Researcher: A glutamate sits directly after an aspartate on an exposed loop of our target, a DNA-deoxyinosine glycosylase from a Clostridiales bacterium. A nanobody is designed against the site that includes it.

The target sequence is MGFAPVYDENSKILILGSFPSVKSREISFYYGNKQNRFWKTVCACFNVSVPETTVGKIEFLLNRRIALWDIVAKCKVKGSADSSIEVLETADLSMIFDTAKIEKVLLNGGLAYKLFEKAYGEYCLDKGIEYKKLSSTSPANPRFSKEEWEKELNDLR

The starting nanobody is QVQLQESGGGLVQAGGSLRLSCAASGSGFSVVKFGWYRQAPGKLRELVAAIYGEGNTKYADSVKGRFTISRDNAKNTVYLQMNSLKAEDTAVYYCNAMVYQGGSLTNYWGQGTQVTVSS

In silico complex, binder last:
Amino acid sequence: MGFAPVYDENSKILILGSFPSVKSREISFYYGNKQNRFWKTVCACFNVSVPETTVGKIEFLLNRRIALWDIVAKCKVKGSADSSIEVLETADLSMIFDTAKIEKVLLNGGLAYKLFEKAYGEYCLDKGIEYKKLSSTSPANPRFSKEEWEKELNDLR
Amino acid sequence: QVQLQESGGGLVQAGGSLRLSCAASGSGFSVVKFGWYRQAPGKLRELVAAIYGEGNTKYADSVKGRFTISRDNAKNTVYLQMNSLKAEDTAVYYCNAMVYQGGSLTNYWGQGTQVTVSS
Repeated sequence: MGFAPVYDENSKILILGSFPSVKSREISFYYGNKQNRFWKTVCACFNVSVPETTVGKIEFLLNRRIALWDIVAKCKVKGSADSSIEVLETADLSMIFDTAKIEKVLLNGGLAYKLFEKAYGEYCLDKGIEYKKLSSTSPANPRFSKEEWEKELNDLR
Repeated sequence: QVQLQESGGGLVQAGGSLRLSCAASGSGFSVVKFGWYRQAPGKLRELVAAIYGEGNTKYADSVKGRFTISRDNAKNTVYLQMNSLKAEDTAVYYCNAMVYQGGSLTNYWGQGTQVTVSS
């Protein structure tokens, strides 16, 4: 249902969303809705243009030591609408944590944060891994703060 | 599917040089990152050098200044120029390619080529 993670052994910061939007699933890559602020915001932190291709976006993330995934691995539609999503399983992040020395996890929005803290809060405390909720990059979020994102990504500059 | 073919390994005296090559073949893929890894007897496999599609590189501290990774995108080939070789560089060297294909990232590995540095 979701996308494969983007990461390698060089990754330092992990960014997690909750689950791909309908438009992202239609385009088959993360944050594919052009109105979503994720790509514009993250790329601007490094003074680069948003790459036009999926491969270019993957190369950007890896080169800048950013891992990317979603915390929801499986979900179920309750009722007749996609908005009635029940989370059945969170992603197994051990594949990333065992491969890369992740120092910080950035949660794109409240749902991602809630699910991550429940599943991995104690793990992060035990390993000294910092994690923080950031304002959702969704175009539906009127309280998006570009400055919040820039602050947390500054360590990668 | 992607196949990797390594070449250029062998026996060399300390202080000498070798150039490793690895060609990626197949259809319908893009190589996001090439890497050279090595494994000495009794040790874990370790990254030696990596090169990304935009040309950025990373090196292990133990080889920095002596080894140079490069790639030829037209040939889907990665090279490792190894200069000032030391006995400690003796290992099996593996080519790795991180490939984006069909919505997934997949790591492919070569069979390995032996590099032996004699004193």

Numbering runs sequentially along each chain rather than by an antibody scheme. How do the two fit together?

Modeller: Every structure and binding effect here is computed, not measured. That acidic pair is the target's Asp8 and Glu9. Both form salt bridges with the binder's Lys33, while the binder's Tyr52 hydrogen-bonds to Asp8 and its Tyr37 to Glu9. Alongside lies a helical face of the target, made of Thr54, Val55, Ile58, Glu59, Leu62 and Asn63, which all three CDR loops reach.

Researcher: Is the framework mutation Lys58→Ala worth pursuing for binding?

Modeller: Not for binding, which is predicted to be about unchanged. The binder's Lys58, at the edge of CDR2, rests against the target's Asn10, and alanine hardly reaches it. That contact seems to contribute little, and the starting design remains the parent sequence.

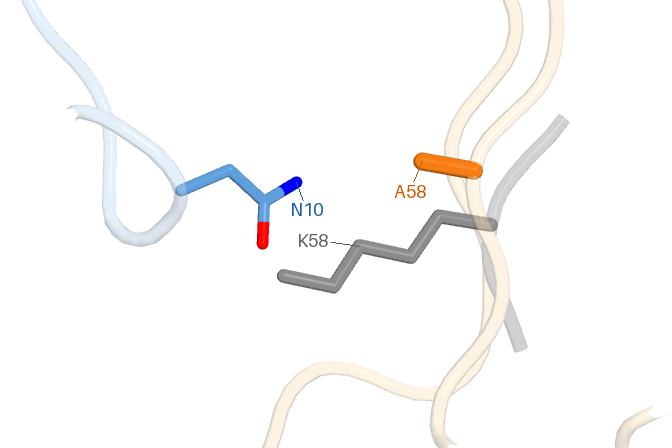
Lys58→Ala beside Asn10, with the old side chain gray, the new one orange and target residues blue. Here and below, any dashes link polar atoms that lie close in one sampled model; some don't hold up in repeat predictions, and the text doesn't count them.

Researcher: Can Tyr52→Ala + Tyr100→Ile be regarded as beneficial for engaging the target?

Modeller: No, it is predicted to be strongly detrimental, and we drop it. In the parent sequence, Tyr52 in CDR2 bonds to the target's Asp8 and lies against Leu62, while Tyr100 in CDR3 covers the target's Thr54, Val55 and Ile58. The candidate has no reliable pose. Losing both rings plausibly removes too much contact surface, but neither mutation can be blamed individually.

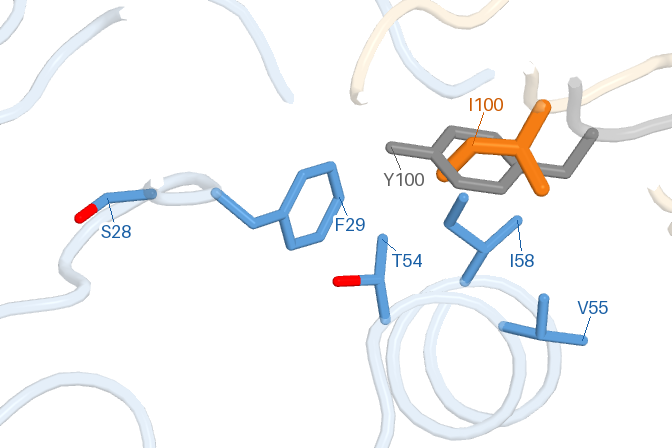
Tyr100→Ile, with the target's Thr54, Val55 and Ile58 among the residues drawn.

Researcher: Does Met98→Arg compromise recognition of the target?

Modeller: Yes, predicted recognition suffers badly. Met98 in CDR3 leans on the target's Leu62, and with arginine the complex cannot be placed with confidence. A likely reason is that a charged group is costly to bury against leucine. Methionine stays.

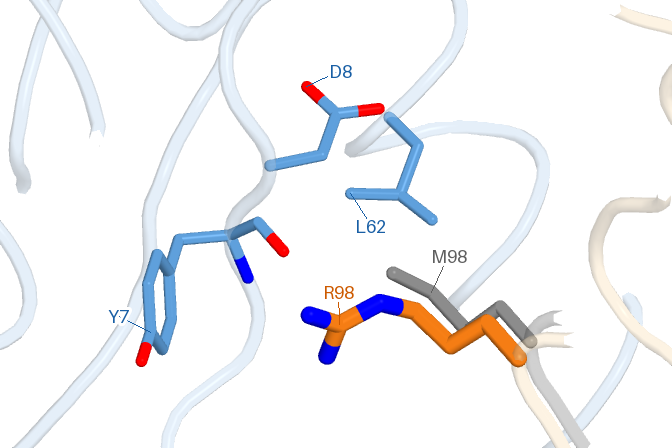
Met98→Arg near the target's Tyr7, Asp8 and Leu62.

Researcher: How would you categorise Glu54→Arg: affinity-enhancing, affinity-reducing or affinity-neutral?

Modeller: Affinity-reducing, by prediction. The binder's Glu54 in CDR2 hydrogen-bonds to the target's Asn63 but sits near the like-charged Glu59. Reversing the charge might seem helpful, yet no dependable pose emerges, and the contacts don't establish why. We keep glutamate.

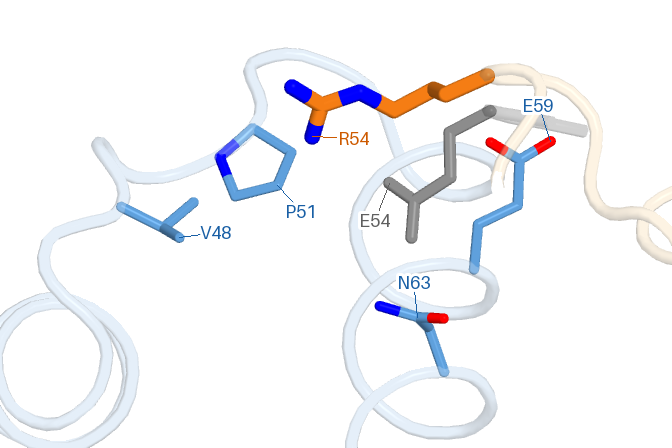
Glu54→Arg near the target's Glu59 and Asn63.

Researcher: Would Leu105→Asn strengthen the binder's grip?

Modeller: No, the modelled grip is far weaker. Leu105 in CDR3 nestles against the target's Val6 and Ile58, spanning loop and helix. Asparagine is similar in size but polar, and leaves the pose uncertain. Those hydrocarbon side chains offer its amide no hydrogen bonds, which probably explains the loss. Leucine stays.

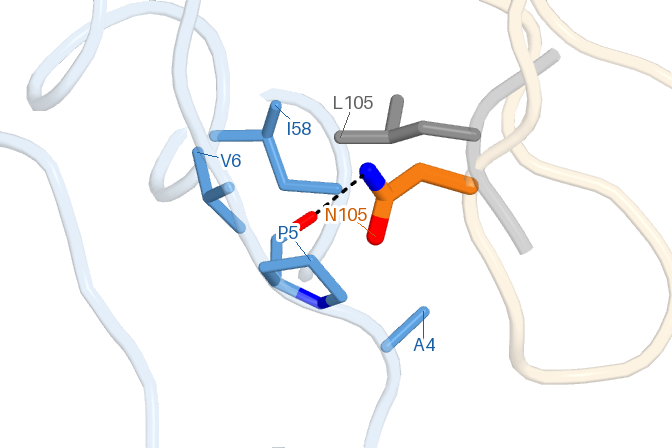
Leu105→Asn beside the target's Pro5, Val6 and Ile58.

Researcher: Does Gly53→Val do anything to binding?

Modeller: Yes, it is expected to weaken it. Gly53 in CDR2 only grazes the target's Glu59, and the valine candidate finds no convincing placement. A branched side chain may crowd the interface or disfavor a backbone shape that glycine allows. The parent sequence is unchanged.

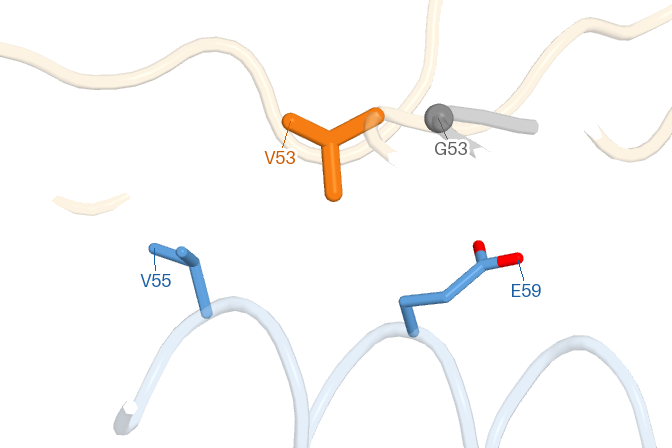
Gly53→Val near the target's Val55 and Glu59.

Researcher: Is Asn56→Tyr worth taking forward?

Modeller: Yes, it is predicted to bind better, and it becomes the parent sequence. Asn56 in CDR2 both touches and hydrogen-bonds to the target's Asn63. Tyrosine gives up the bond but keeps the packing, and the binder's Tyr52 now reaches Asn63 too. Broader coverage may outweigh an exposed hydrogen bond, for which water competes. The gain comes even though the binder's Lys58 now lies near the target's like-charged Arg65.

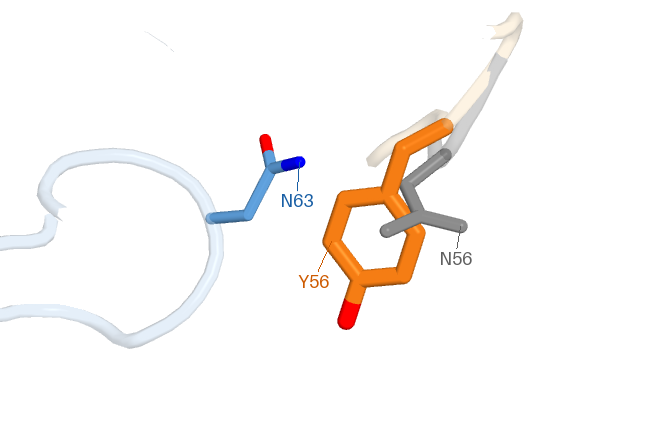
Asn56→Tyr beside the target's Asn63.

Researcher: Can Lys58→Ser + Thr106→Val be considered beneficial?

Modeller: Yes, the prediction improves, and both mutations are carried forward. Ser58 replaces the lysine's packing against the target's Asn10 with a hydrogen bond, and removes the positive charge near Arg65. Position 106 in CDR3 makes no lasting contact as either residue. Elsewhere, the binder's Leu47 meets Glu9, its Tyr52 bonds to Asn10, and its Glu54 is no longer close to the target's Glu59. Serine offers the more visible explanation, especially as alanine cannot make that bond, but alanine was tried in an earlier background and valine may help indirectly.

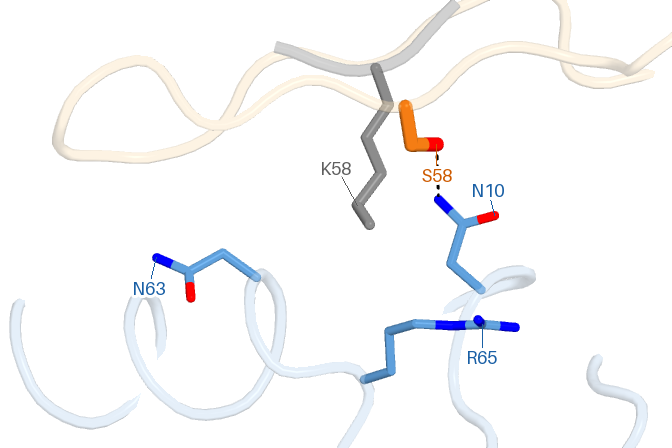
Lys58→Ser with the target's Asn10, Asn63 and Arg65.

Researcher: Does Gly103→Gln compromise recognition?

Modeller: Yes, computed recognition is poorer, so glycine stays. Gly103 in CDR3 has no consistent partner, whereas glutamine touches and hydrogen-bonds to the target's Ser28. However, the binder's Tyr52 and Ser58 lose their bonds to Asn10, its Leu47 leaves Glu9, and its Glu54 again approaches the target's Glu59. The new contact seems to cost more elsewhere than it earns.

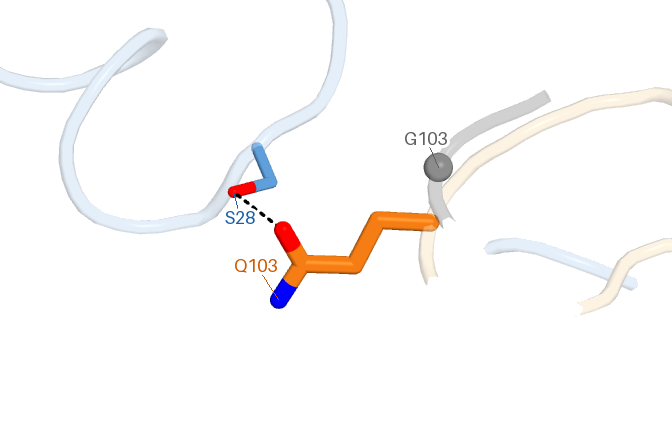
Gly103→Gln beside the target's Ser28.

Researcher: And which category does Gly103→His fall into?

Modeller: Affinity-neutral, as predicted, so it is not adopted. Histidine also reaches the target's Ser28, without a hydrogen bond, and the binder's Lys33 gains packing against Asp8. The contacts lost with glutamine survive. Position 103 can therefore hold a side chain, but reaching Ser28 brings no predicted gain in either candidate.

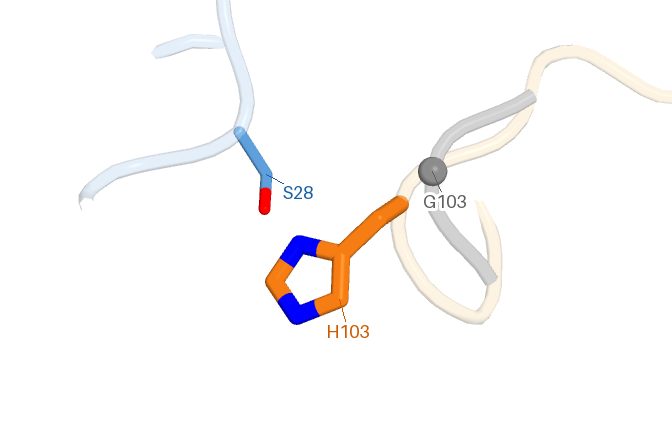
Gly103→His beside the target's Ser28.

Researcher: Would Tyr52→His tighten the binder's hold?

Modeller: No, the predicted hold is much weaker, and tyrosine stays. By now Tyr52 hydrogen-bonds to the target's Asp8 and Asn10 and lies against Asp8, Leu62 and Asn63. With histidine there is no trustworthy pose. Its shorter, more polar ring may neither reach the same bonding partners nor suit the leucine.

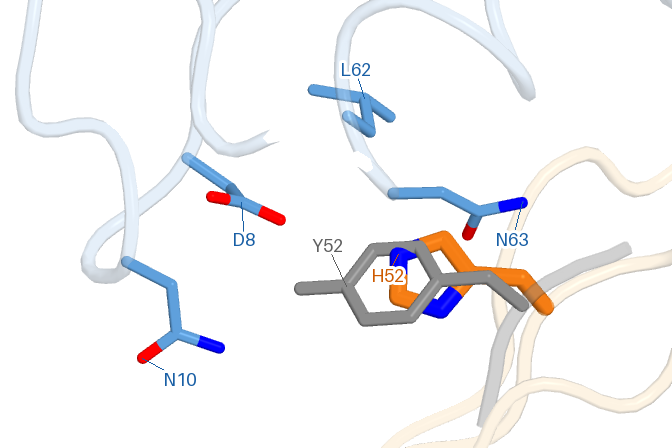
Tyr52→His among the target's Asp8, Asn10, Leu62 and Asn63.

Researcher: Does Tyr52→Ile affect binding at all?

Modeller: Yes, it strengthens predicted binding and enters the parent sequence. Isoleucine abandons the tyrosine's hydrogen bonds and settles against the target's Glu59 and Leu62. The binder's Met98 regains contact with Leu62, which had lapsed, although its Ser58 loses the bond to Asn10. So neither the ring nor its hydroxyl is essential. Nonpolar bulk against Leu62 seems to matter more, which fits the poor results with histidine and with the pair that included alanine.

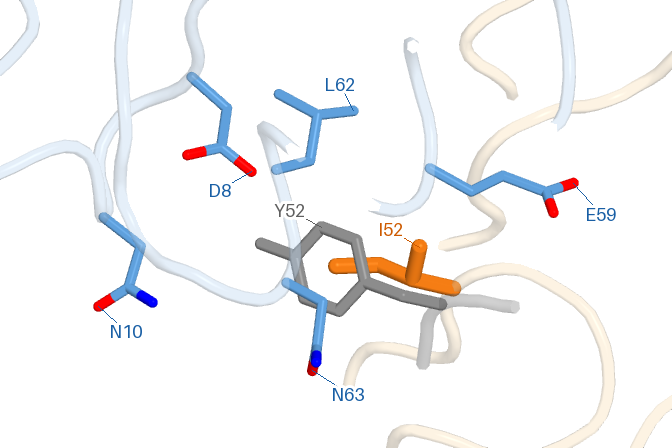
Tyr52→Ile with the target's Asp8, Asn10, Glu59, Leu62 and Asn63.

Researcher: Is Ser30→Glu worth pursuing?

Modeller: Not for binding, since the prediction hardly moves. Ser30 in CDR1 now only brushes the target's Val55, and glutamate lies more fully against it. That extra contact apparently adds little, so we keep serine.

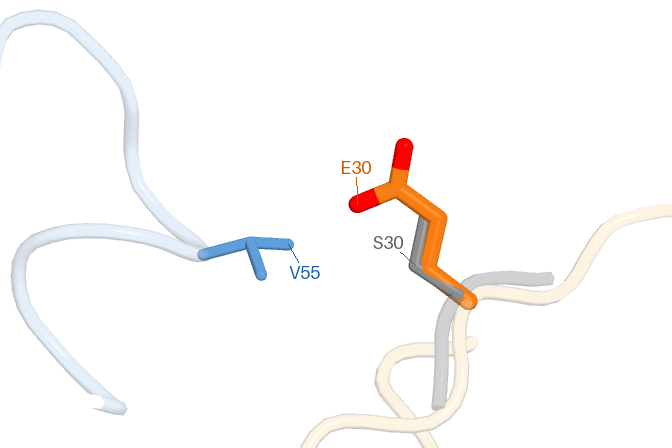
Ser30→Glu beside the target's Val55.

Researcher: Can Ser30→Tyr + Tyr56→Ser be regarded as beneficial?

Modeller: No, together they are predicted to be inconsequential. Tyr30 covers the target's Val55 and hydrogen-bonds to Glu59, while Ser56 exchanges packing against Asn63 for a hydrogen bond. The binder's Ile52 gains contact with Asn63, and its Val32 loses Glu59. A gain at one position could mask a loss at the other, or both could be neutral. Neither mutation is kept.

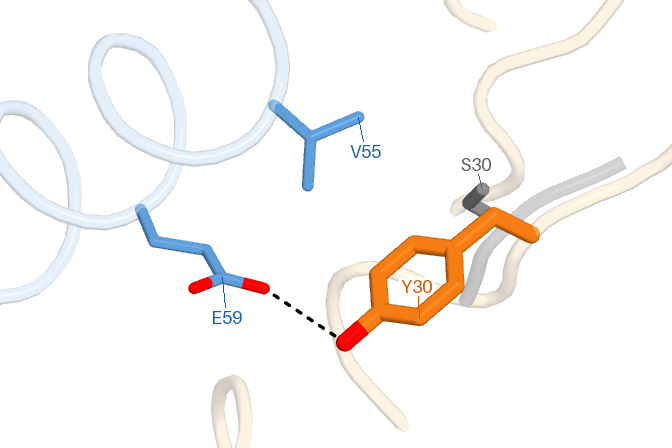
Ser30→Tyr beside the target's Val55 and Glu59.

Researcher: Does Lys33→Arg compromise recognition?

Modeller: No, modelled recognition improves, and this candidate becomes the parent sequence. Arginine at this CDR1 position preserves the salt bridges to the target's Asp8 and Glu9 and adds packing against Asp8 and Leu62. The binder's Ser58 also recovers its bond to Asn10. The broad, flat guanidinium group probably serves the acidic pair while covering more surface. Unlike arginine at position 98, it takes a place where a positive charge already has partners.

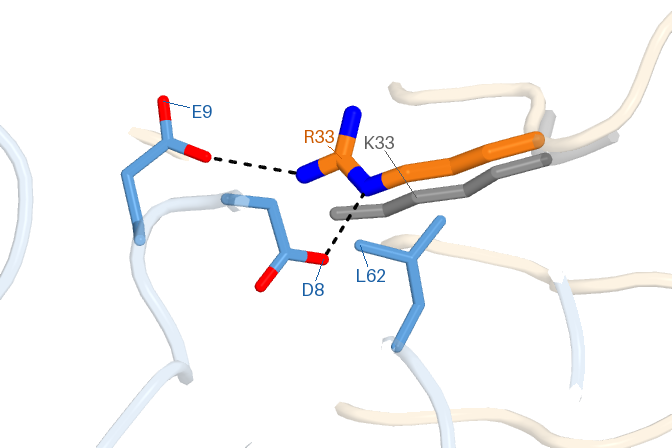
Lys33→Arg with the target's Asp8, Glu9 and Leu62.

Researcher: Is Met98→Tyr affinity-enhancing, affinity-reducing or affinity-neutral?

Modeller: It is predicted to be affinity-reducing, so methionine stays. Tyrosine retains the contact with the target's Leu62 and adds a hydrogen bond to the backbone of Pro5, so the contacts alone don't explain the decline. Given the arginine result, this spot may prefer a flexible side chain without a polar tip.

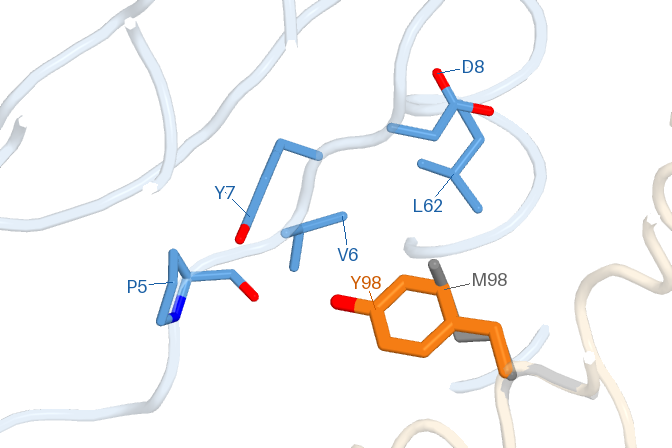
Met98→Tyr near the target's Pro5, Asp8 and Leu62.

Researcher: Would Val32→Lys + Leu105→Val strengthen the grip?

Modeller: No, the computed grip weakens greatly, and both are rejected. In the parent sequence, Val32 in CDR1 rests on the target's Ile58 and Glu59, and Leu105 on Val6 and Ile58. The candidate adopts a different pose, with Lys32 against the target's Leu125, and Val105 touching the target's Tyr131 through packing and a hydrogen bond between backbones. Disturbing both residues around Ile58 may undo the original fit, though their effects cannot be separated.

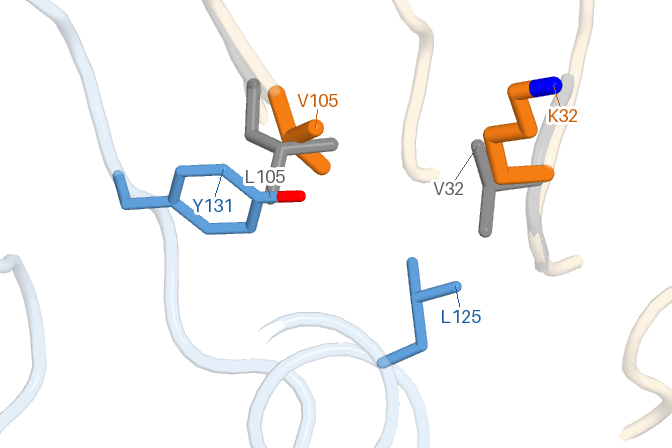
Val32→Lys + Leu105→Val near the target's Leu125 and Tyr131, with the old binder laid onto the new pose.

Researcher: Which design comes out best overall?

Modeller: The one carrying Lys33→Arg + Tyr52→Ile + Asn56→Tyr + Lys58→Ser + Thr106→Val. It is predicted to bind far better than the start, with moderate confidence in its interface.

Its sequence is QVQLQESGGGLVQAGGSLRLSCAASGSGFSVVRFGWYRQAPGKLRELVAAIIGEGYTSYADSVKGRFTISRDNAKNTVYLQMNSLKAEDTAVYYCNAMVYQGGSLVNYWGQGTQVTVSS

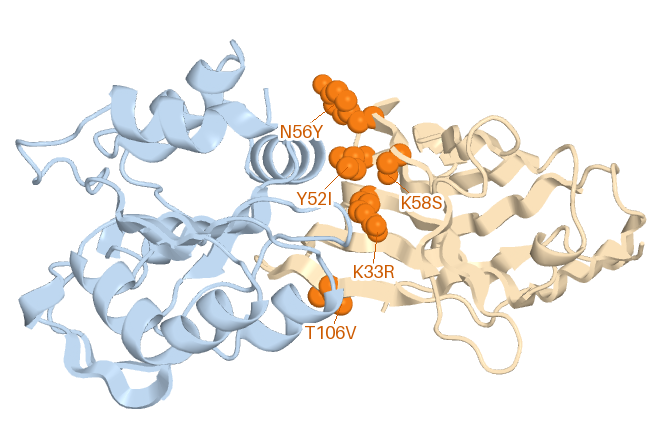
The whole final complex, with the target pale blue, the binder pale orange and side chains that differ from the start as orange spheres.

Researcher: What does this target want from a binder?

Modeller: The predictions favor nonpolar coverage of the helical face beside a positive charge for the acidic loop. The binder's Ile52 and Met98 cover the target's Leu62, while its Val32, Tyr100 and Leu105 gather around Ile58, although Val32 and Tyr100 are never changed alone. Arginine at binder position 33 suits the target's Asp8 and Glu9, with framework residues Tyr37 and Leu47 also meeting Glu9. Toward the edge, the binder's Tyr56 covers Asn63 and its Ser58 bonds to Asn10.

They disfavor histidine at binder position 52, valine at 53, arginine at 54, arginine or tyrosine at 98, glutamine at 103 and asparagine at 105. Extra contacts from positions 30 and 103 bring no predicted gain. An added hydrogen bond is no guarantee here, and giving one up can be favorable when the surrounding packing improves.